# Fitting a helical minibinder to peptide deformylase

An arginine flanked by proline and histidine marks one loop of this site on peptide deformylase from the Parcubacteria group. A minibinder of 63 residues lays two helices against that loop and a nearby acidic patch. All structures here are computed, and every change in binding reflects a model's assessment of the interface rather than a measurement.

Target sequence: MLDRDAKILRLVAKPIPQKDIGTKKLGDIIAKMKKAVRAEEDGVAIAAPQIGASLRMFVVKGGILPRHPVDQVFINPEMIKASKKKHKVEEGCLSVRYLYGAVDRHEKATITAYDEKGAKKTFGASGLLAQIFQHEIDHLEGVLFTDKAENVRDLPPEKGS

Starting binder: MSLEELLRRIARMMTKQMLALNRAIREADRNGDDEAAEFAEKQHDKMLELFWAFRQFRRSLEQ

Structure prediction before any mutation:
């Protein structure tokens, strides 16, 4: 997972046209994302902006989702339902290294997305999986967890006082 | 073996277990065995919770 340019993480990622799903060009980007998420033994998911592609796509490593032993690609994901109840959870992000903080996340979330073959799928999640979905979708909006977090551990300069 | 190599090895073992549980869930689904599928999914969820806790522990050791 590479933090190549913090500016790209602040862009709103571009939707992927349906006609581009299944092309070699998109497939090469997907392969790069799968390689990046597997490069970390404790990796769970990665968003396309984290590898320098400003596209609305993320990948969840195979085995993390029940019933999904291969890497699952989420193209043009949309959150269509979220629980009213939220809980505070600890987050960090390799693209914002050494920053950690508590974020309020919906306890349950339902998303839709297209897979690599262009089929539209619906995913309901709770707990950790819902947290992962919300975190990855935020990346596609140019939102870092630090925008929402409390008690972010960093040492701010005194210049602003 | 260094501590970092041991921790990577443990993470790899947990990943393999989650993949095995994924296969067991899919096999139970193919057989129409809802009880077996539910049991295997519960074990997968427990392993994922352990994996997440392990990630938090490992990252707390970073300097």
């Amino acid at each position: 997972m590479l933090d190549r340019d913090a500016k790209i993480l602040r862009l709103v990622a571009k939707p992927i046209p349906q006609k581009d799903i299944g092309t070699k060009k998109l497939g090469d980007i997907i392969a790069k994302m799968k390689k990046a998420v597997r490069a970390e033994e404790d990796g769970v998911a990665i968003a396309a902006p984290q590898i320098g592609a400003s596209l609305r796509m993320f990948v969840v490593k195979g085995g993390i989702l029940p019933r999904h032993p291969v890497d699952q690609v989420f193209i043009n994901p949309e959150m269509i339902k979220a629980s009213k109840k939220k809980h505070k959870v600890e987050e960090g992000c390799l693209s914002v290294r050494y920053l950690y903080g508590a974020v309020d996340r919906h306890e349950k979330a339902t998303i839709t997305a297209y897979d690599e073959k262009g089929a539209k799928k619906t995913f309901g999640a709770s707990g950790l999986l819902a947290q992962i979905f919300q975190h990855e979708i935020d990346h596609l909006e140019g939102v870092l967890f630090t925008d929402k977090a409390e008690n972010v551990r960093d040492l701010p300069p005194e210049k602003g006082s | 073996m260094s501590l970092e190599e041991l921790l990577r090895r443990i993470a790899r073992m947990m990943t393999k277990q989650m993949l095995a549980l994924n296969r067991a869930i899919r096999e139970a689904d193919r057989n129409g065995d809802d009880e077996a599928a539910e049991f295997a999914e519960k074990q997968h969820d427990k392993m994922l919770e352990l994996f997440w806790a392990f990630r938090q522990f490992r990252r707390s050791l970073e300097q």

Each trial swaps binder residues in the best design so far and is compared with it.

## The target's Arg67 loop

Problem 1. Ile25, on the first helix, rests against the target's Arg67. What does valine in its place do?

Solution. Predicted affinity falls, and the swap is dropped. Valine still reaches Arg67, perhaps covering it less well. The binder's Arg59 also loses its salt bridge to the target's Asp42.

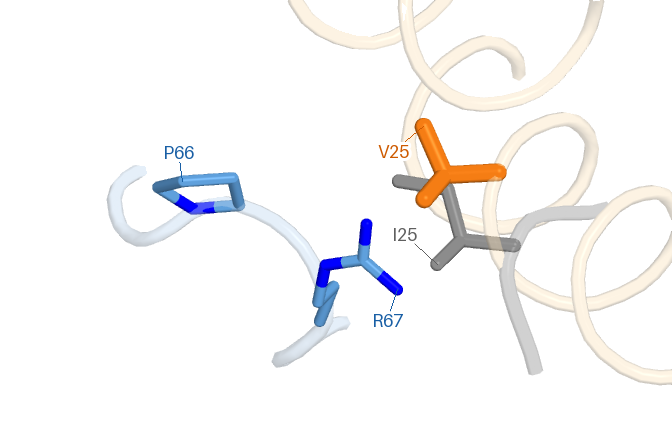
Valine in place of Ile25 near Pro66 and Arg67, with the old side chain gray, the new one orange and target residues blue. In every panel, a dashed line is a polar contact in that particular model; only those that persist from model to model count as bonds in the text.

Problem 2. Arg26 touches the target's Arg67 and Pro69. The binder's Glu41, on the second helix, touches Pro66 and forms a salt bridge with Arg67. What follows from proline in place of Arg26 and phenylalanine in place of Glu41?

Solution. A large predicted loss rules out the pair. Pro26 makes no lasting contact, and Phe41 keeps only Pro66. Either a proline-distorted helix or the missing salt bridge could be responsible.

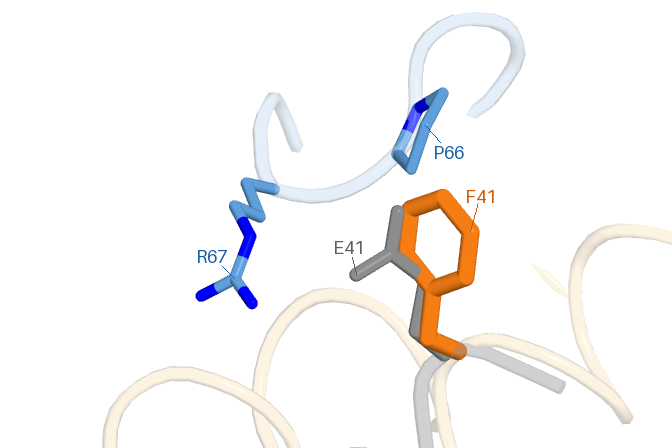
Phenylalanine in place of the binder's Glu41, near the target's Pro66 and Arg67.

Problem 3. His44, on the second helix, hydrogen-bonds to the target's Gly63 backbone and touches Pro66. How does tyrosine fare in place of both His44 and Arg26?

Solution. The variant is a far poorer predicted binder and is discarded. It cannot be placed reliably on the target, so contacts offer no explanation.

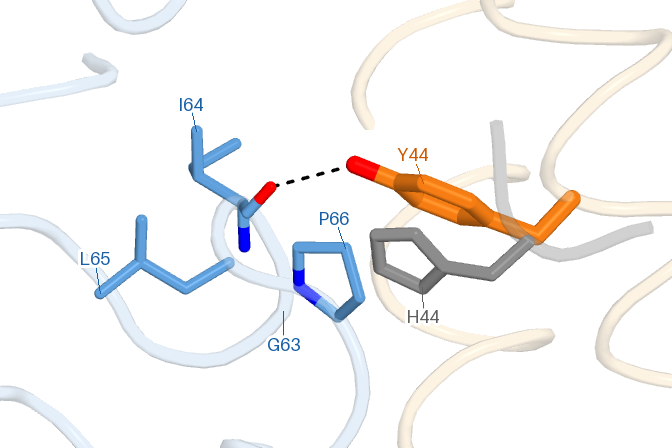
Tyrosine in place of His44, beside target residues Gly63 to Pro66.

## The acidic patch

Problem 4. On the first helix, Arg8 touches the target's Glu41, while Ala24 has no regular partner. What comes of lysine in place of Arg8 and glutamine in place of Ala24?

Solution. The pair brings a predicted gain and is carried forward. Lys8 touches the same glutamate and Gln24 stays clear of the target, so contacts neither explain the gain nor single out a swap.

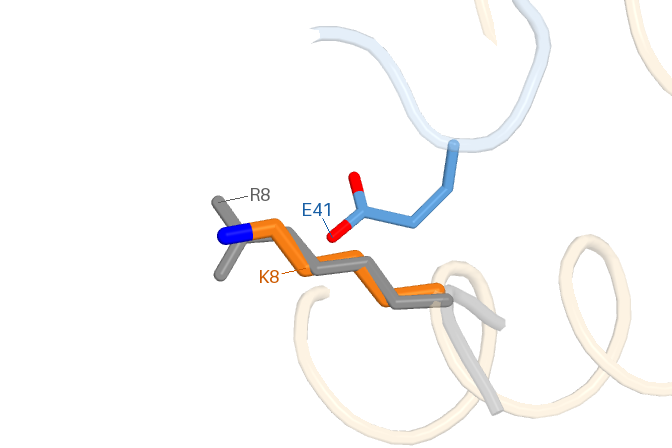
Lysine in place of Arg8, near the target's Glu41.

Problem 5. On the second helix, Arg55 hydrogen-bonds to the target's Asp42 backbone and touches Val44. Arg59 forms a salt bridge with Asp42 and touches Leu94 and Tyr100. What about tryptophan in place of Arg55 and phenylalanine in place of Arg59?

Solution. Predicted affinity falls sharply, and neither is kept. The complex becomes uncertain, plausibly because bulky neutral rings replace positive charges facing an acid.

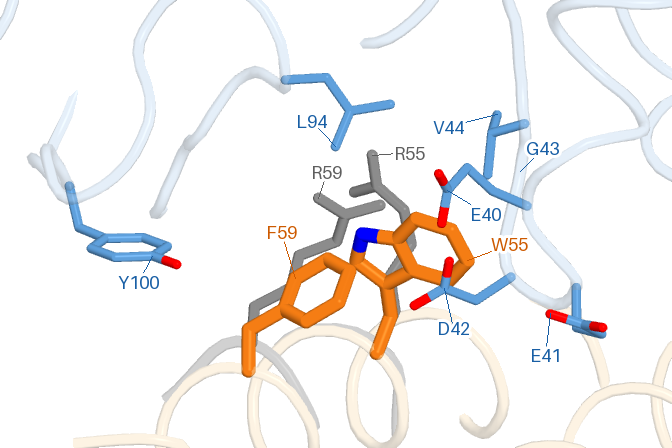
Tryptophan and phenylalanine in place of Arg55 and Arg59, overlaid on the earlier design's pose near the target's Asp42, Val44, Leu94 and Tyr100.

## Around the target's Arg67 and Pro69

Problem 6. Arg26 lies against the target's Arg67 and Pro69. How does methionine do in its place?

Solution. This is a better predicted binder and becomes the best design so far. Methionine keeps both contacts while probably relieving repulsion between the arginines.

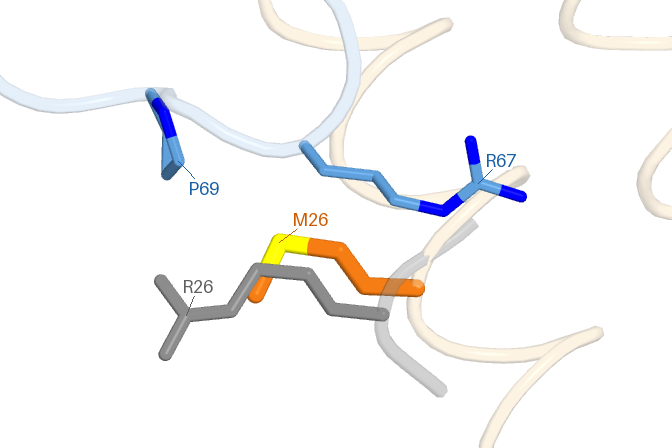
Methionine in place of Arg26, beside the target's Arg67 and Pro69.

Problem 7. Asp29, on the first helix, forms a salt bridge with the target's Arg67. What happens with tyrosine in its place?

Solution. The swap is predicted to be damaging, so aspartate stays. Tyrosine leans on Arg67, but that apparently cannot replace charge pairing.

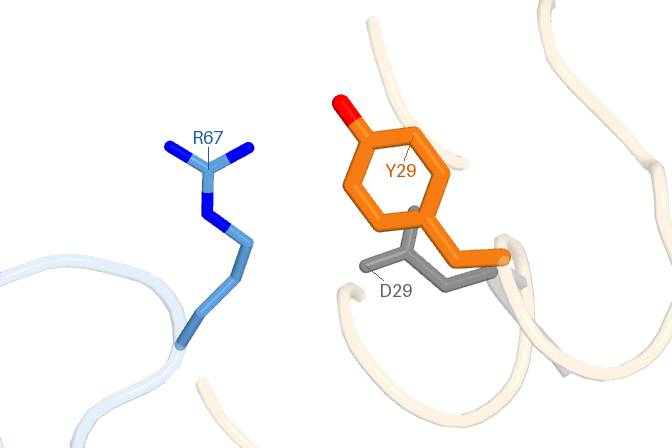
Tyrosine in place of Asp29, beside the target's Arg67.

Problem 8. Met26 touches the target's Arg67 and Pro69, and His44 bonds to its Gly63 backbone. What follows from phenylalanine in place of Met26 and tyrosine in place of His44?

Solution. The predicted loss is large, and both are dropped. Again no dependable binding arrangement emerges. Tyr44, shared with trial 3, may be too bulky, though it is never tried alone.

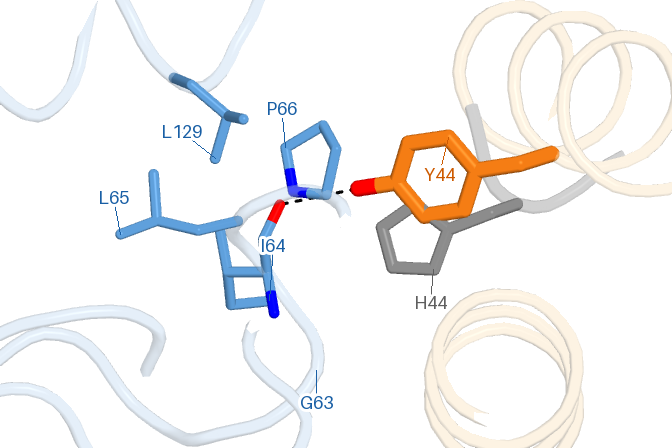
Tyrosine in place of His44, near the target's Gly63 to Pro66 and Leu129.

Problem 9. What does leucine in place of Met26 do against the target's Arg67 and Pro69?

Solution. It is predicted to be tolerated, with little change, and methionine stays. Leucine makes the same contacts, suggesting that either neutral, hydrophobic side chain suits this spot.

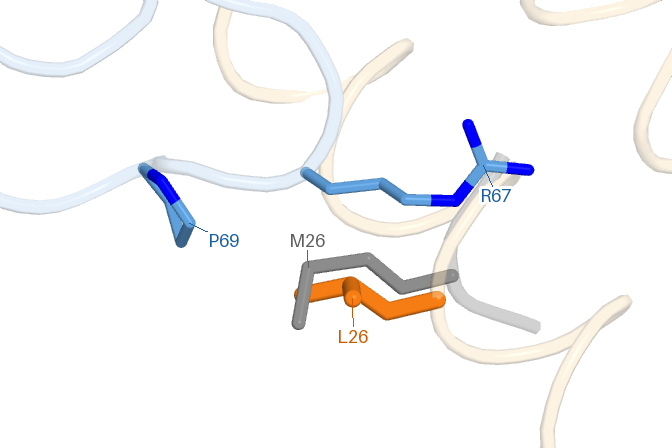
Leucine in place of Met26, beside the target's Arg67 and Pro69.

## The target's Glu41 and Asp42

Problem 10. Arg12, on the first helix, forms a salt bridge with the target's Glu41, and Arg55 bonds to the Asp42 backbone. What about lysine in place of Arg12 and glutamate in place of Arg55?

Solution. Predicted affinity falls steeply, and the arginines stay. Lys12 touches the target's Glu41 without a salt bridge, while Glu55 loses the backbone bond and brings negative charge close to Asp42. Repulsion is a likely contributor, but the swaps cannot be separated.

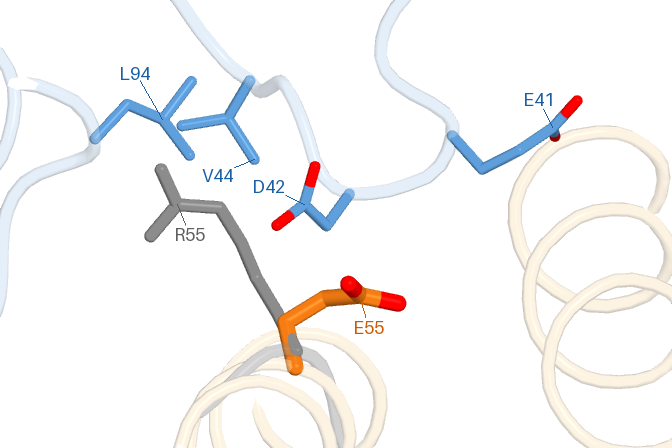
Glutamate in place of Arg55, near the target's Glu41, Asp42, Val44 and Leu94.

Problem 11. The binder's Glu41 pairs with the target's Arg67. Arg59 pairs with the target's Asp42 but also lies near its Arg97. How do glutamine in place of Glu41 and isoleucine in place of Arg59 fare?

Solution. The result is a poorer predicted binder, which is set aside. Gln41 hydrogen-bonds to Arg67, and Ile59 touches the target's Tyr100. The lost salt bridges probably outweigh any relief from repulsion.

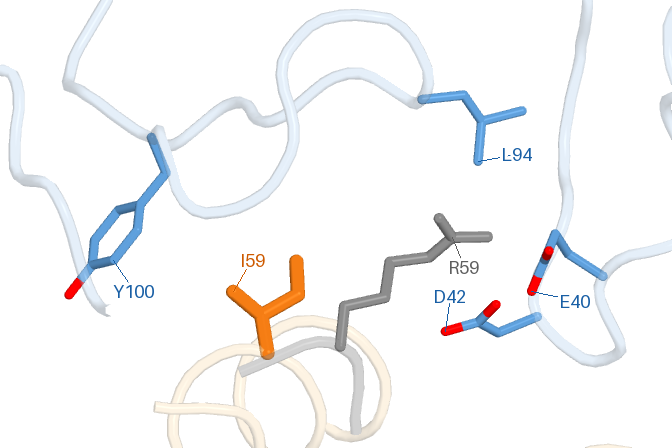
Isoleucine in place of Arg59, near the target's Asp42, Leu94 and Tyr100.

## The loop backbone and the binder's surface

Problem 12. Thr15, on the first helix, only grazes the target's Glu41 and Lys61. What does histidine in its place do?

Solution. The swap is predicted to be advantageous and is carried forward. Histidine settles against Lys61 and hydrogen-bonds to the target's Gly62 backbone, probably thanks to its longer reach.

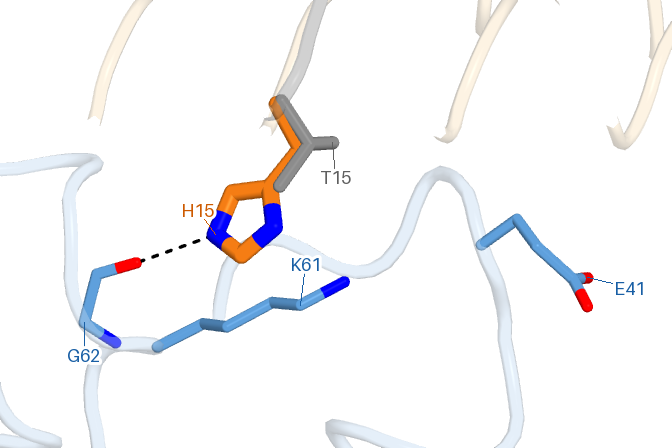
Histidine in place of Thr15, near the target's Glu41, Lys61 and Gly62.

Problem 13. Asn22, on the first helix, hydrogen-bonds to the target's backbone at Gly63, Leu65, Arg67 and His68. What happens with glutamine in its place?

Solution. A large predicted loss keeps asparagine in place. Glutamine retains the bonds to Leu65 and His68 but loses those to Gly63 and Arg67. Its extra carbon likely pushes the amide out of register.

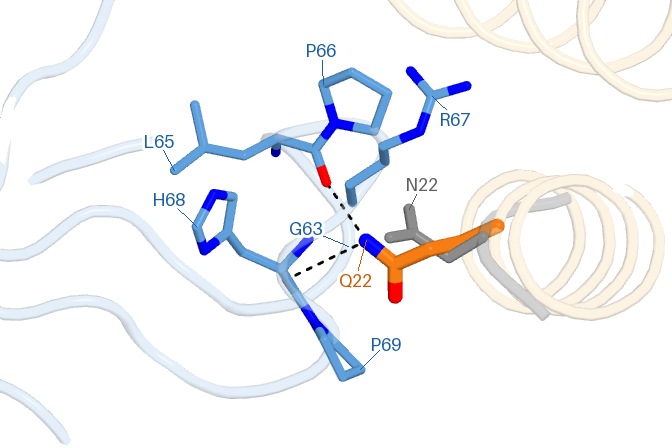
Glutamine in place of Asn22, beside the target's loop from Gly63 to Pro69.

Problem 14. His44 now bonds to the target's backbone at Gly63 and Ile64 and touches Pro66. How does valine do in its place?

Solution. This is a much poorer predicted binder, so histidine stays. Valine keeps only the Pro66 contact. Together with the tyrosine variants, this suggests a need for a hydrogen-bonding side chain of the right shape.

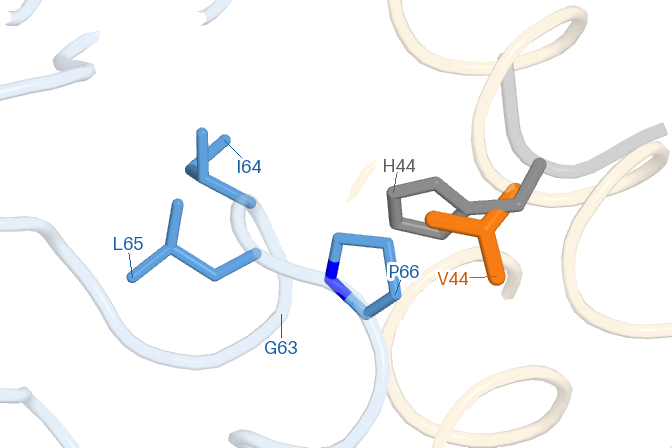
Valine in place of His44, beside target residues Gly63 to Pro66.

Problem 15. Lys46, on the second helix, has no regular target contact. What does arginine in its place do?

Solution. Predicted affinity holds about level, and lysine stays. Arginine also remains clear of the target, which likely explains the indifference.

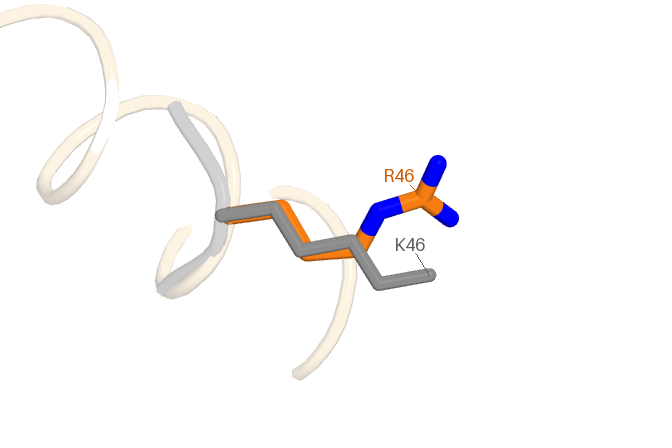
Arginine in place of Lys46, with no target residue near enough to show.

Problem 16. His15 touches the target's Lys61 and bonds to its Gly62 backbone. What comes of glutamine in its place?

Solution. Predicted affinity falls, and histidine is retained. Glutamine makes the same contacts, so these alone do not explain the loss. The binder's His44 loses its bond to the target's Ile64, hinting at a shifted fit.

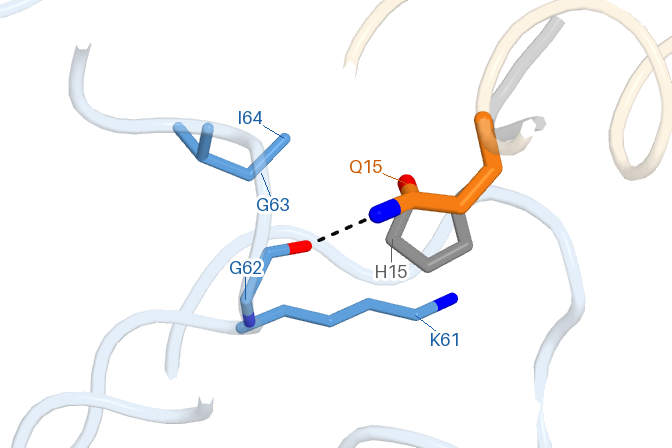
Glutamine in place of His15, beside target residues Lys61 to Ile64.

## What this target wants

The overall best design carries Lys8, His15, Gln24 and Met26. It is a far better predicted binder than the start, with a confidently modelled interface.

Final binder: MSLEELLKRIARMMHKQMLALNRQIMEADRNGDDEAAEFAEKQHDKMLELFWAFRQFRRSLEQ

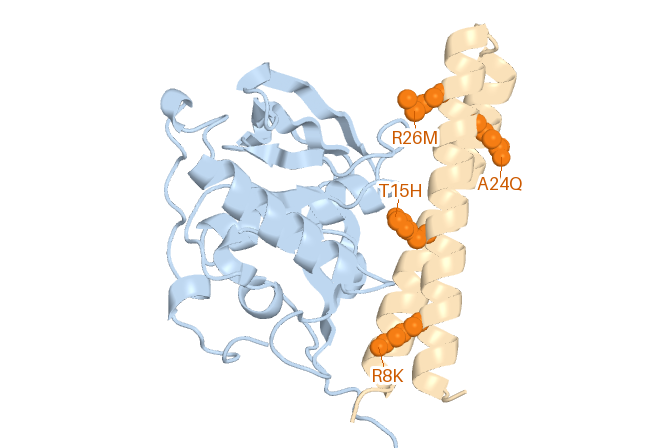
The final complex, with the target pale blue, the binder pale orange and the changed side chains as orange spheres.

The predictions favor precisely fitted hydrogen bonds to the target's loop backbone, from the binder's His15, Asn22 and His44. Around the target's Arg67, they favor the binder's acidic Asp29 and Glu41, with isoleucine at 25 and methionine or leucine at 26. The target's acidic Glu41 and Asp42 appear to suit the binder's arginines at 12, 55, 58 and 59, although none is tested alone. The binder's Leu48, Phe51 and Trp52, never swapped, cover a hydrophobic surface including the target's Val44, Ile64 and Leu128.

The predictions argue against lengthening Asn22, shortening Ile25, putting valine or probably tyrosine at 44, giving up the salt bridges to Arg67 and Asp42, and placing like charges beside those target residues.